Substitutions in a minibinder against an IPExxxVDY family protein

The binder covers a face of β-strands and neighboring loops, where aromatic side chains mix with charged ones. This surface belongs to the target, an IPExxxVDY family protein from Pasteurellaceae, or possibly one domain of it.

Target sequence: MKKFVGDINIFLNALGEKQGSNLILKAISIVATDFEVEYFECDNIQHTYFHFFKRGVDFVFSKNNDSEFLESIFFYVNKYNNEYYEYPFLEQLFLELDNKFTQNDLIVKFGKPEAYSDNWIRYSINNKYVHFEFNELKELSQITLFIK

Starting binder, 93 residues: MEELEERLEELEERIARLFRALRYLRYALFSVFFMQGPDGDGDAHSDDDDDDSEEAAALRALAAILSGIISELDAEAREAEEEYEEVAEEIAQ

Backbone model:
Amino acid sequence: MKKFVGDINIFLNALGEKQGSNLILKAISIVATDFEVEYFECDNIQHTYFHFFKRGVDFVFSKNNDSEFLESIFFYVNKYNNEYYEYPFLEQLFLELDNKFTQNDLIVKFGKPEAYSDNWIRYSINNKYVHFEFNELKELSQITLFIK
Amino acid sequence: MEELEERLEELEERIARLFRALRYLRYALFSVFFMQGPDGDGDAHSDDDDDDSEEAAALRALAAILSGIISELDAEAREAEEEYEEVAEEIAQ
């Protein structure tokens, strides 16, 4: 797998950081200056969402004992999610893709994915993951960054 | 006029509930997609994992169910947003 180039590395570096860290603040500054906060609990696991509705982004924090860490970042594209505008800086996110985001384009540029299916492909960098989802028209619908 | 304004409030609340449900369902769907990889069930390989064929089929079925629910709720949200715009236009007249 070839290395990613672009803003993607700033977001990947923020994964796993404690809420309020400088790396997370740097990532937030790329997206917007404000966001809405929502608290959500599922199966006794507490999550905090930072919603950037007008930028097509969610930051999701998970609570681990007494601290919250950035678990995942979602980027919504191609009007996949009605609630959010599309992420406007996709070109800067992955500079080498030149707005070519088909499954084949990704494989040509980045090589063999660590896992894939008909409607998604995923790459890994150590314990961090970049997951690309596609709609029924084979158009990119969502990018998810996740730390295990 | 008062009925139209009450309808707008009902539509706003319904849209908000639908969007909240959709946010959590999409997170759940991503989680299911993540489980369909090598790290989701241990030593599993991506699309050639036949040591847990019943589990792999169950995960695909769950993803299909979640995708279907998401699609249905998304359609309901779009319809509610369209009605909201229609009622808002009537009030503006």

The binder lays its first helix across the strands, with further contacts from the following loop and second helix. All structures are computed, and the binding effects estimated from them have not been tested experimentally. Each candidate carries substitutions in the binder and is compared with the template, the best design up to that point.

1. What is modeled first is Y27→H with F30→L, and the pair appears to impair binding. In the template, these first-helix residues both lie against target F74. Y27 also hydrogen-bonds to target E71, and F30 covers target H131, T144 and F146. The candidate cannot be placed reliably, but smaller side chains plausibly cover this aromatic patch less well. The template stays.

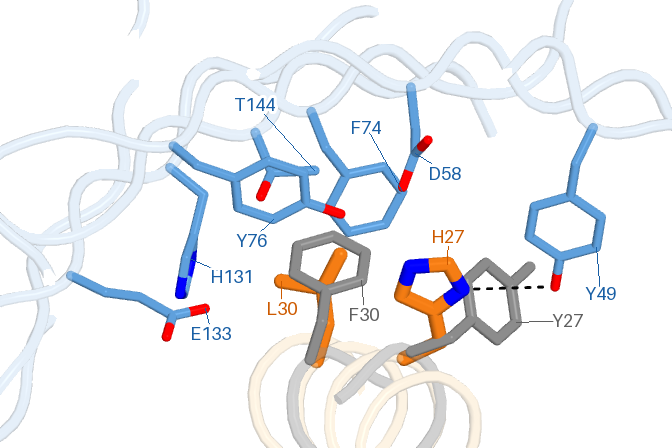
Y27→H and F30→L near target F74, H131 and T144, with old side chains gray, new ones orange and target residues blue. The close-ups each come from a single predicted structure, whose polar contacts are dashed; the text goes by what most predictions agree on, which may be fewer bonds.

2. R23→K with S46→T yields a predicted looser binder and is dropped. Binder R23, on the first helix, forms salt bridges with target E38 and E83 and hydrogen-bonds to target H51, while loop residue S46 has no lasting contact. The new pose is uncertain. Lysine keeps the charge, so arginine's broad, branched tip may be what matters.

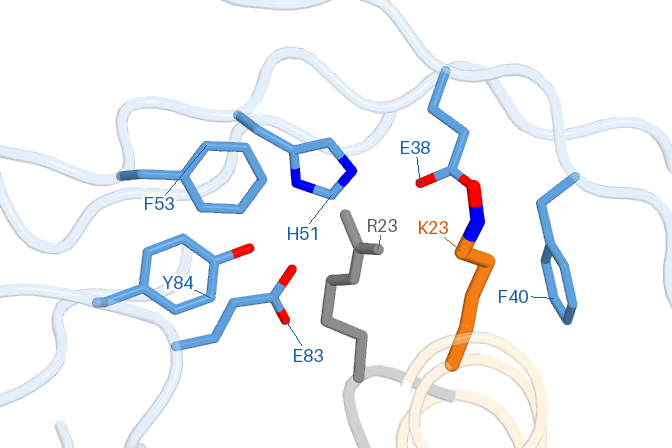
R23→K beside target E38, H51 and E83.

3. In predicted binding, F19→H with R23→H is a step backward from the template, which stays. Binder F19, earlier on the same helix, rests against target N82 and E83. No dependable pose emerges. Histidine is short and mostly uncharged, so it probably cannot replace R23's salt bridges, though either substitution could be responsible.

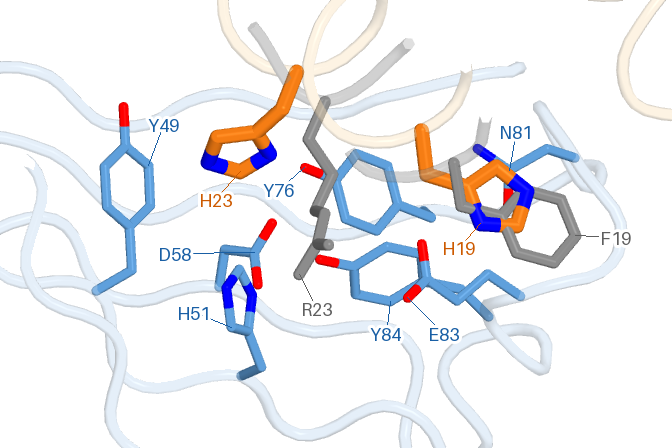
F19→H and R23→H near target H51, N81 and E83.

4. The next model carries Y24→F and R26→E, which together appear to weaken binding and are not kept. On the first helix, Y24 hydrogen-bonds to target E38 and leans on target F40 and Y49, while R26 hydrogen-bonds to target N81. One substitution removes a hydroxyl and the other reverses a charge, but the placement is too uncertain to show their effects.

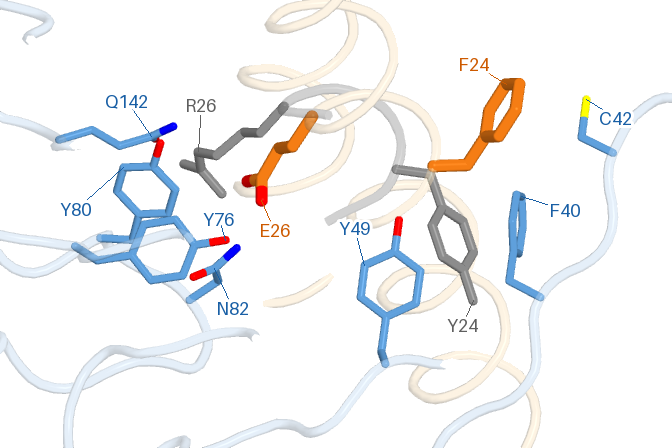
Y24→F and R26→E among target F40, Y49, Y76 and Y80.

5. Y24→F, applied alone, yields a binder predicted to be about equivalent to the template, which stays. The ring still meets target F40 and now touches target C42. The hydrogen bonds from binder position 24 to target E38 and from binder R23 to target H51 disappear at little apparent cost. This points to R26→E as the likelier problem in candidate 4.

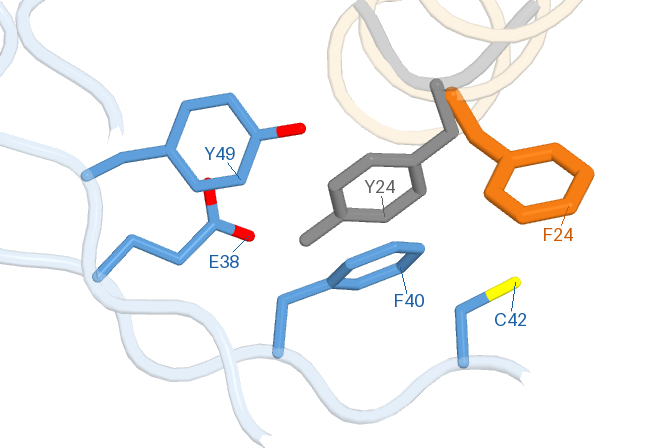
Y24→F beside target E38, F40, C42 and Y49.

6. In terms of predicted binding, D74→N is an improvement and becomes the template. On the second helix, the aspartate only grazes target N82, and the asparagine only grazes target Y80 and N81. Binder F19 gains contact with target N81 and binder E81 with target N82, while binder R26 leaves target N81. Removing a negative charge may help the helix settle beside this loop, although the direct contacts explain little.

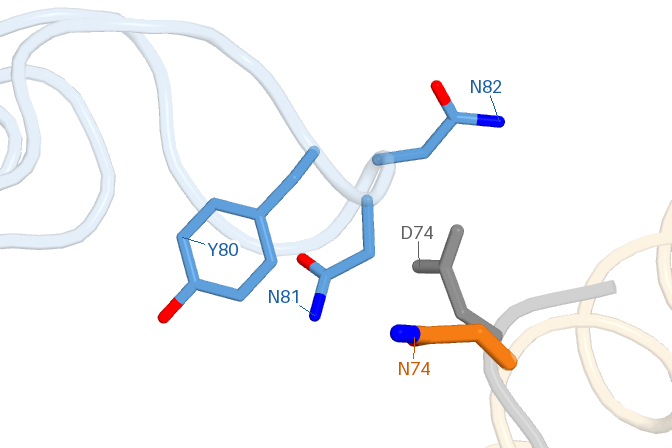
D74→N near target Y80, N81 and N82.

7. Modeled here are Y27→K and F34→G, which appear to impair binding and are discarded. Binder K27 forms a salt bridge with target E71 but gives up the tyrosine's contacts with target H47 and F74. At the helix's end, F34 lies against target R122, Y129, F146 and K148, whereas glycine hardly reaches the surface. Binder F33 and Q36 also lose backbone hydrogen bonds to target R122. Lost aromatic contact and a more flexible helix end could both contribute.

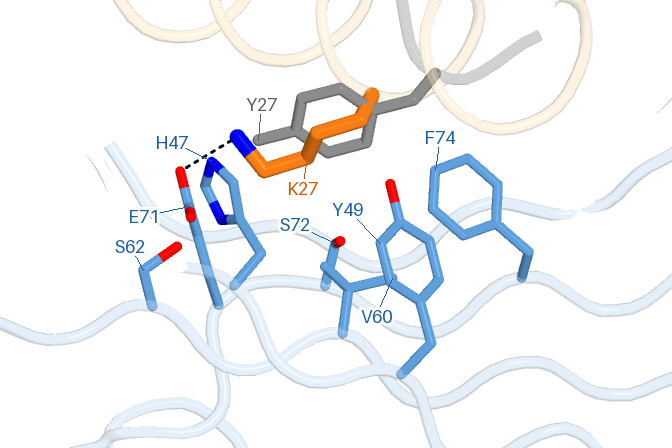
Y27→K among target H47, V60, E71 and F74.

8. R23→Y with E81→A yields a much looser binder in the prediction, so the template stays. Tyrosine cannot reproduce binder R23's salt bridges to target E38 and E83. On the second helix, alanine cannot supply E81's side-chain hydrogen bond to target N82. Without a trustworthy pose, these remain likely losses whose shares are unknown.

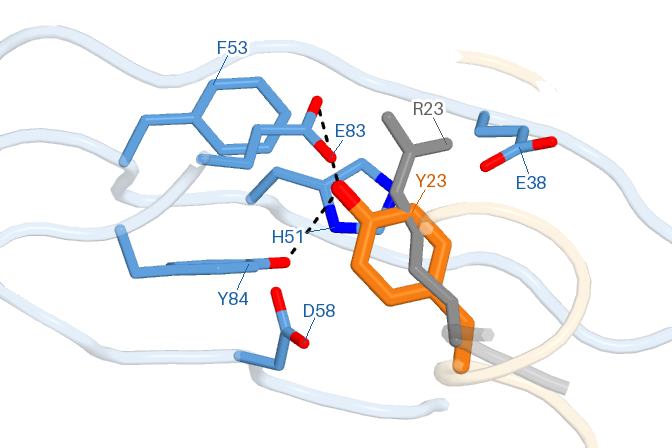
R23→Y near target E38, F53 and E83.

9. For computed binding, R26→V with Y27→F is a large step backward and is set aside. In this template, binder R26 reaches target Y76, Y80 and Q142, and binder Y27 hydrogen-bonds to target E71. Valine lacks arginine's reach and charge, and phenylalanine lacks the hydroxyl. The candidate's position is unresolved, leaving either explanation open.

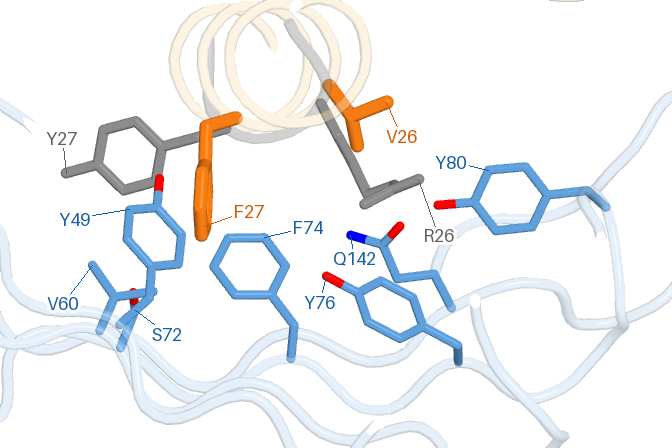
R26→V and Y27→F, overlaid on the template's pose, near target F74, Y76, Y80 and Q142.

10. This model combines F19→V and E81→I, which appear to impair binding severely and are not retained. Binder F19 lies against target N81 and E83, and binder E81 hydrogen-bonds to target N82, so both substitutions affect contacts with one loop. No reliable pose results. Both new residues are β-branched, which may strain the helices as well as shorten their reach.

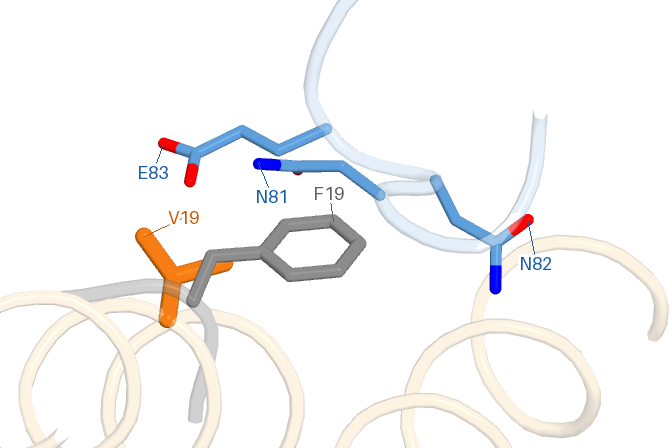
F19→V beside target N81, N82 and E83.

11. F33→R with F34→A yields a binder predicted to match the template, which stays. Near the end of the first helix, R33 keeps the phenylalanine's contacts with target W120 and H131 and adds a salt bridge to target E133. Binder A34 covers less surface but still touches target F146 and gains a backbone hydrogen bond with target K148. These gains may offset the lost rings and the contacts that binder F19, Y27 and F30 give up.

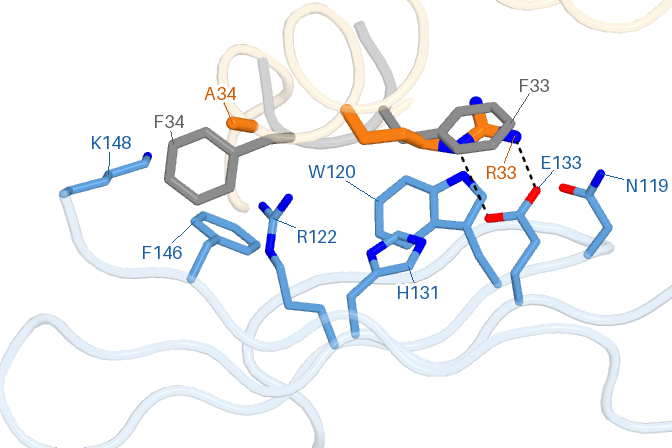
F33→R and F34→A near target W120, E133, F146 and K148.

12. In modeled binding, F19→Y is a step backward and is dropped. The ring keeps target E83 but trades target N81 for N82, while binder E81 loses its hydrogen bond and contact with target N82. The added hydroxyl makes no hydrogen bond to the target and may, in this template, disturb the fit around the loop.

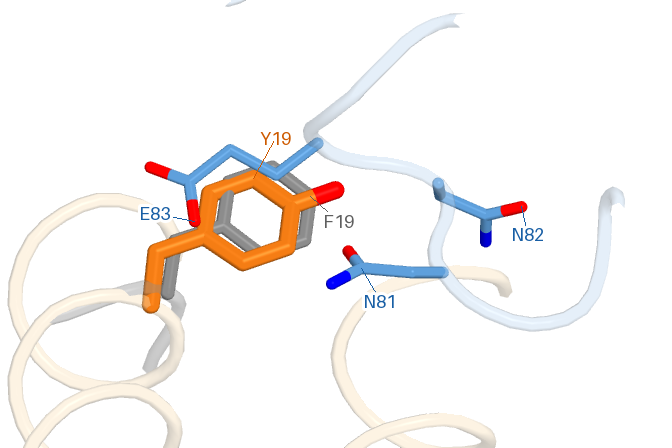
F19→Y beside target N81, N82 and E83.

13. What is modeled next is R26→K with G40→A, and it appears to enhance binding greatly, making this the template. Binder K26 retains arginine's contacts with target Y76 and Y80, and adds contact with target F74, a hydrogen bond to target Y76 and a salt bridge to target D58. Binder L22 also gains a backbone hydrogen bond with target Y80. The slimmer lysine may fit better among these rings. Binder A40 has no consistent contact here but could stiffen its loop, so the credit cannot be divided.

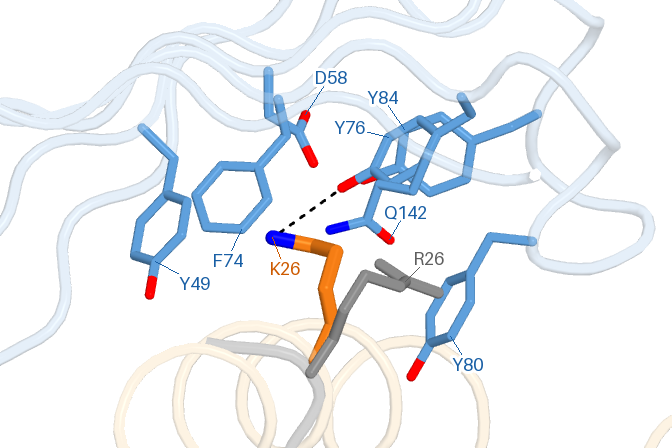
R26→K among target D58, F74, Y76 and Y80.

14. F19→Y with F33→Y yields a binder expected to be about level with the template, which stays. Binder Y33 keeps its neighbors, target W120, H131 and E133, and adds a hydrogen bond to target N119. Binder Y19 retains target N81 and E83 but loses N82. A gain at 33 may cancel a cost at 19, or this template may simply tolerate Y19 better.

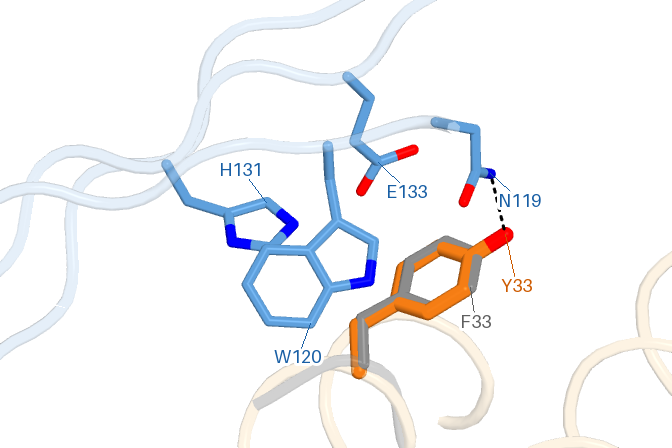
F33→Y beside target N119, W120, H131 and E133.

15. In predicted binding, R23→N with K26→S is a large step backward and is discarded. Binder R23 pairs with target E38 and E83, and binder K26 with target D58. The candidate finds no convincing placement. Both replacements are short and neutral, suggesting that polarity alone cannot substitute for long, positively charged side chains.

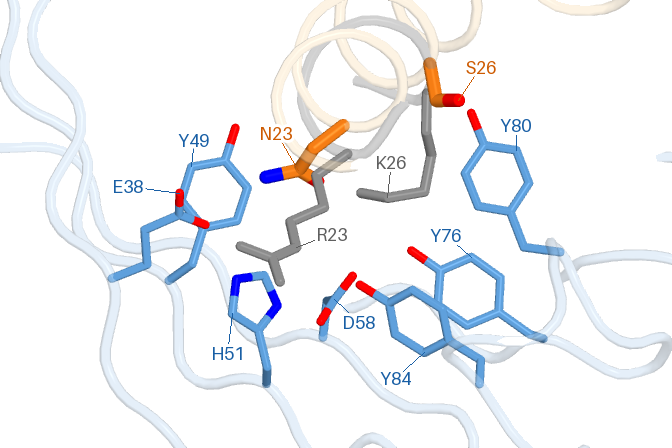
R23→N and K26→S, overlaid on the template's pose, near target E38, H51, D58 and Y76.

16. The model here carries Y24→F and F34→A, which appear to enhance binding and pass into the template. Binder F24 loses the hydrogen bond to target E38 but stays against target E38, F40 and Y49. Binder A34 sheds most of the ring's contacts, yet keeps target F146 and its backbone hydrogen bond with target R122, adding another with target K148. Binder R23 also gains contact with target E83 and Y84. A small residue at 34 may let the helix seat better, but both substitutions appeared earlier in neutral candidates, so context probably matters.

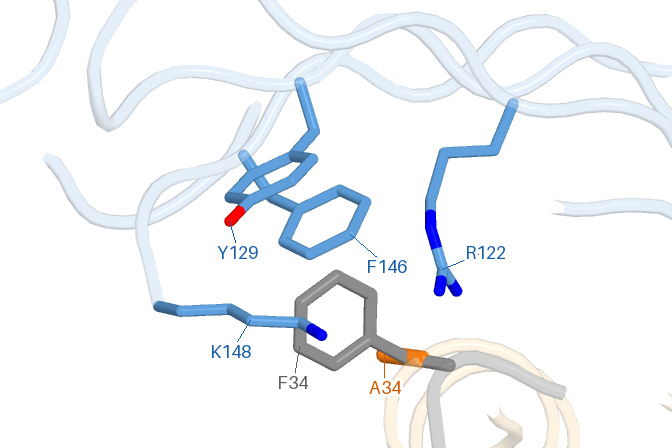
F34→A near target R122, Y129, F146 and K148.

17. K26→R with E55→D yields a much looser binder in the model and is not kept. In this template, binder K26 lies against target Y80 and forms its salt bridge with target E133. Arginine loses both and only brushes target Y76, Y84 and Q142. Binder position 55, on the second helix, has no regular contact in either form. Together with candidate 13, this suggests a preference for lysine at 26, although neither comparison isolates it.

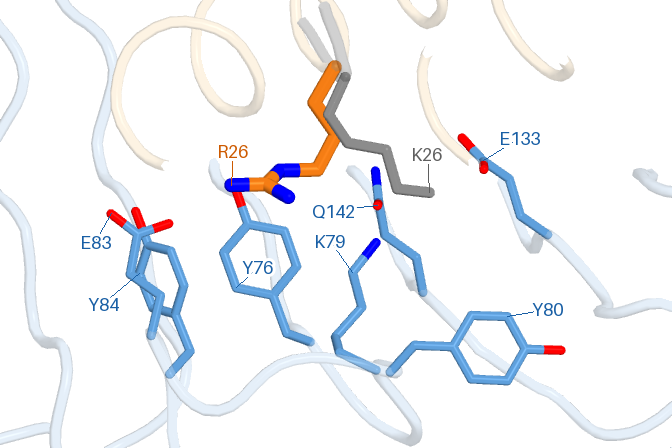
K26→R near target Y76, Y80, Y84 and E133.

18. In terms of predicted binding, D39→N with N74→D is a step backward, and the template stays. In the binder's loop, N39 sits more firmly against target Y116 than the aspartate does. Binder D74, however, loses the asparagine's faint contact with target Y80 and N81, and binder I70 and F19 lose those same residues, respectively. Given candidate 6, restoring the negative charge at 74 is the likelier cause.

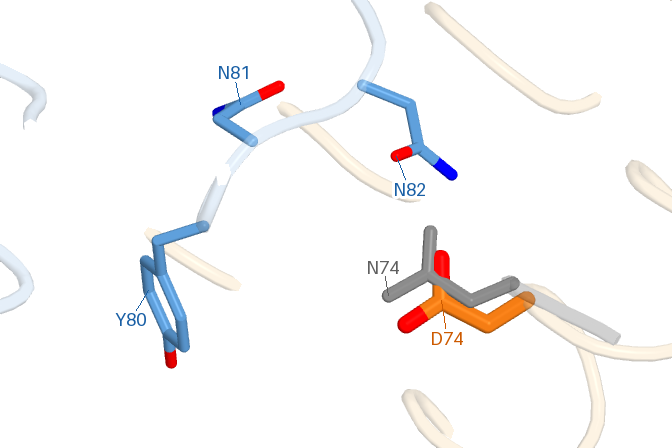
N74→D near target Y80, N81 and N82.

The best design is candidate 16, which carries Y24→F, R26→K, F34→A, G40→A and D74→N. It is predicted to bind far better than the starting binder, with a confidently modeled interface.

Final sequence: MEELEERLEELEERIARLFRALRFLKYALFSVFAMQGPDADGDAHSDDDDDDSEEAAALRALAAILSGIISELNAEAREAEEEYEEVAEEIAQ

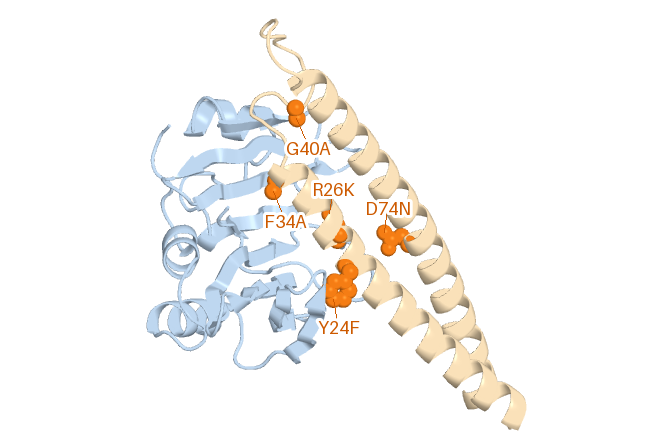
The final complex, with the target pale blue, the binder pale orange and side chains that differ from the start as orange spheres.

For this target, the predictions favor a helix that combines long positive side chains with aromatic rings. Binder R20 and R23 pair with target E38, and R23 also reaches target E83. Lysine appears best at binder position 26, beside target Y80 and an acidic partner, D58 or E133 depending on the model. Binder F24 covers target F40 and Y49 without needing a hydroxyl, while binder Y27 and F30 cover the patch around target F74. Binder position 33, against target W120, appears to accept phenylalanine, tyrosine or arginine. Alanine suffices at 34, where the backbone hydrogen-bonds to target R122 and K148.

At the edges, the models favor binder F19, neutral N74 and hydrogen-bonding E81 along the target loop from Y80 to E83. The binder's own loop, including A40, makes backbone hydrogen bonds with target Y116. The predictions argue against aspartate at binder position 74 and tyrosine alone at 19. They also disfavor replacing R23, putting short or acidic residues at 26, changing Y27 or F30, and glycine at 34, although those warnings come from paired substitutions and are less certain individually.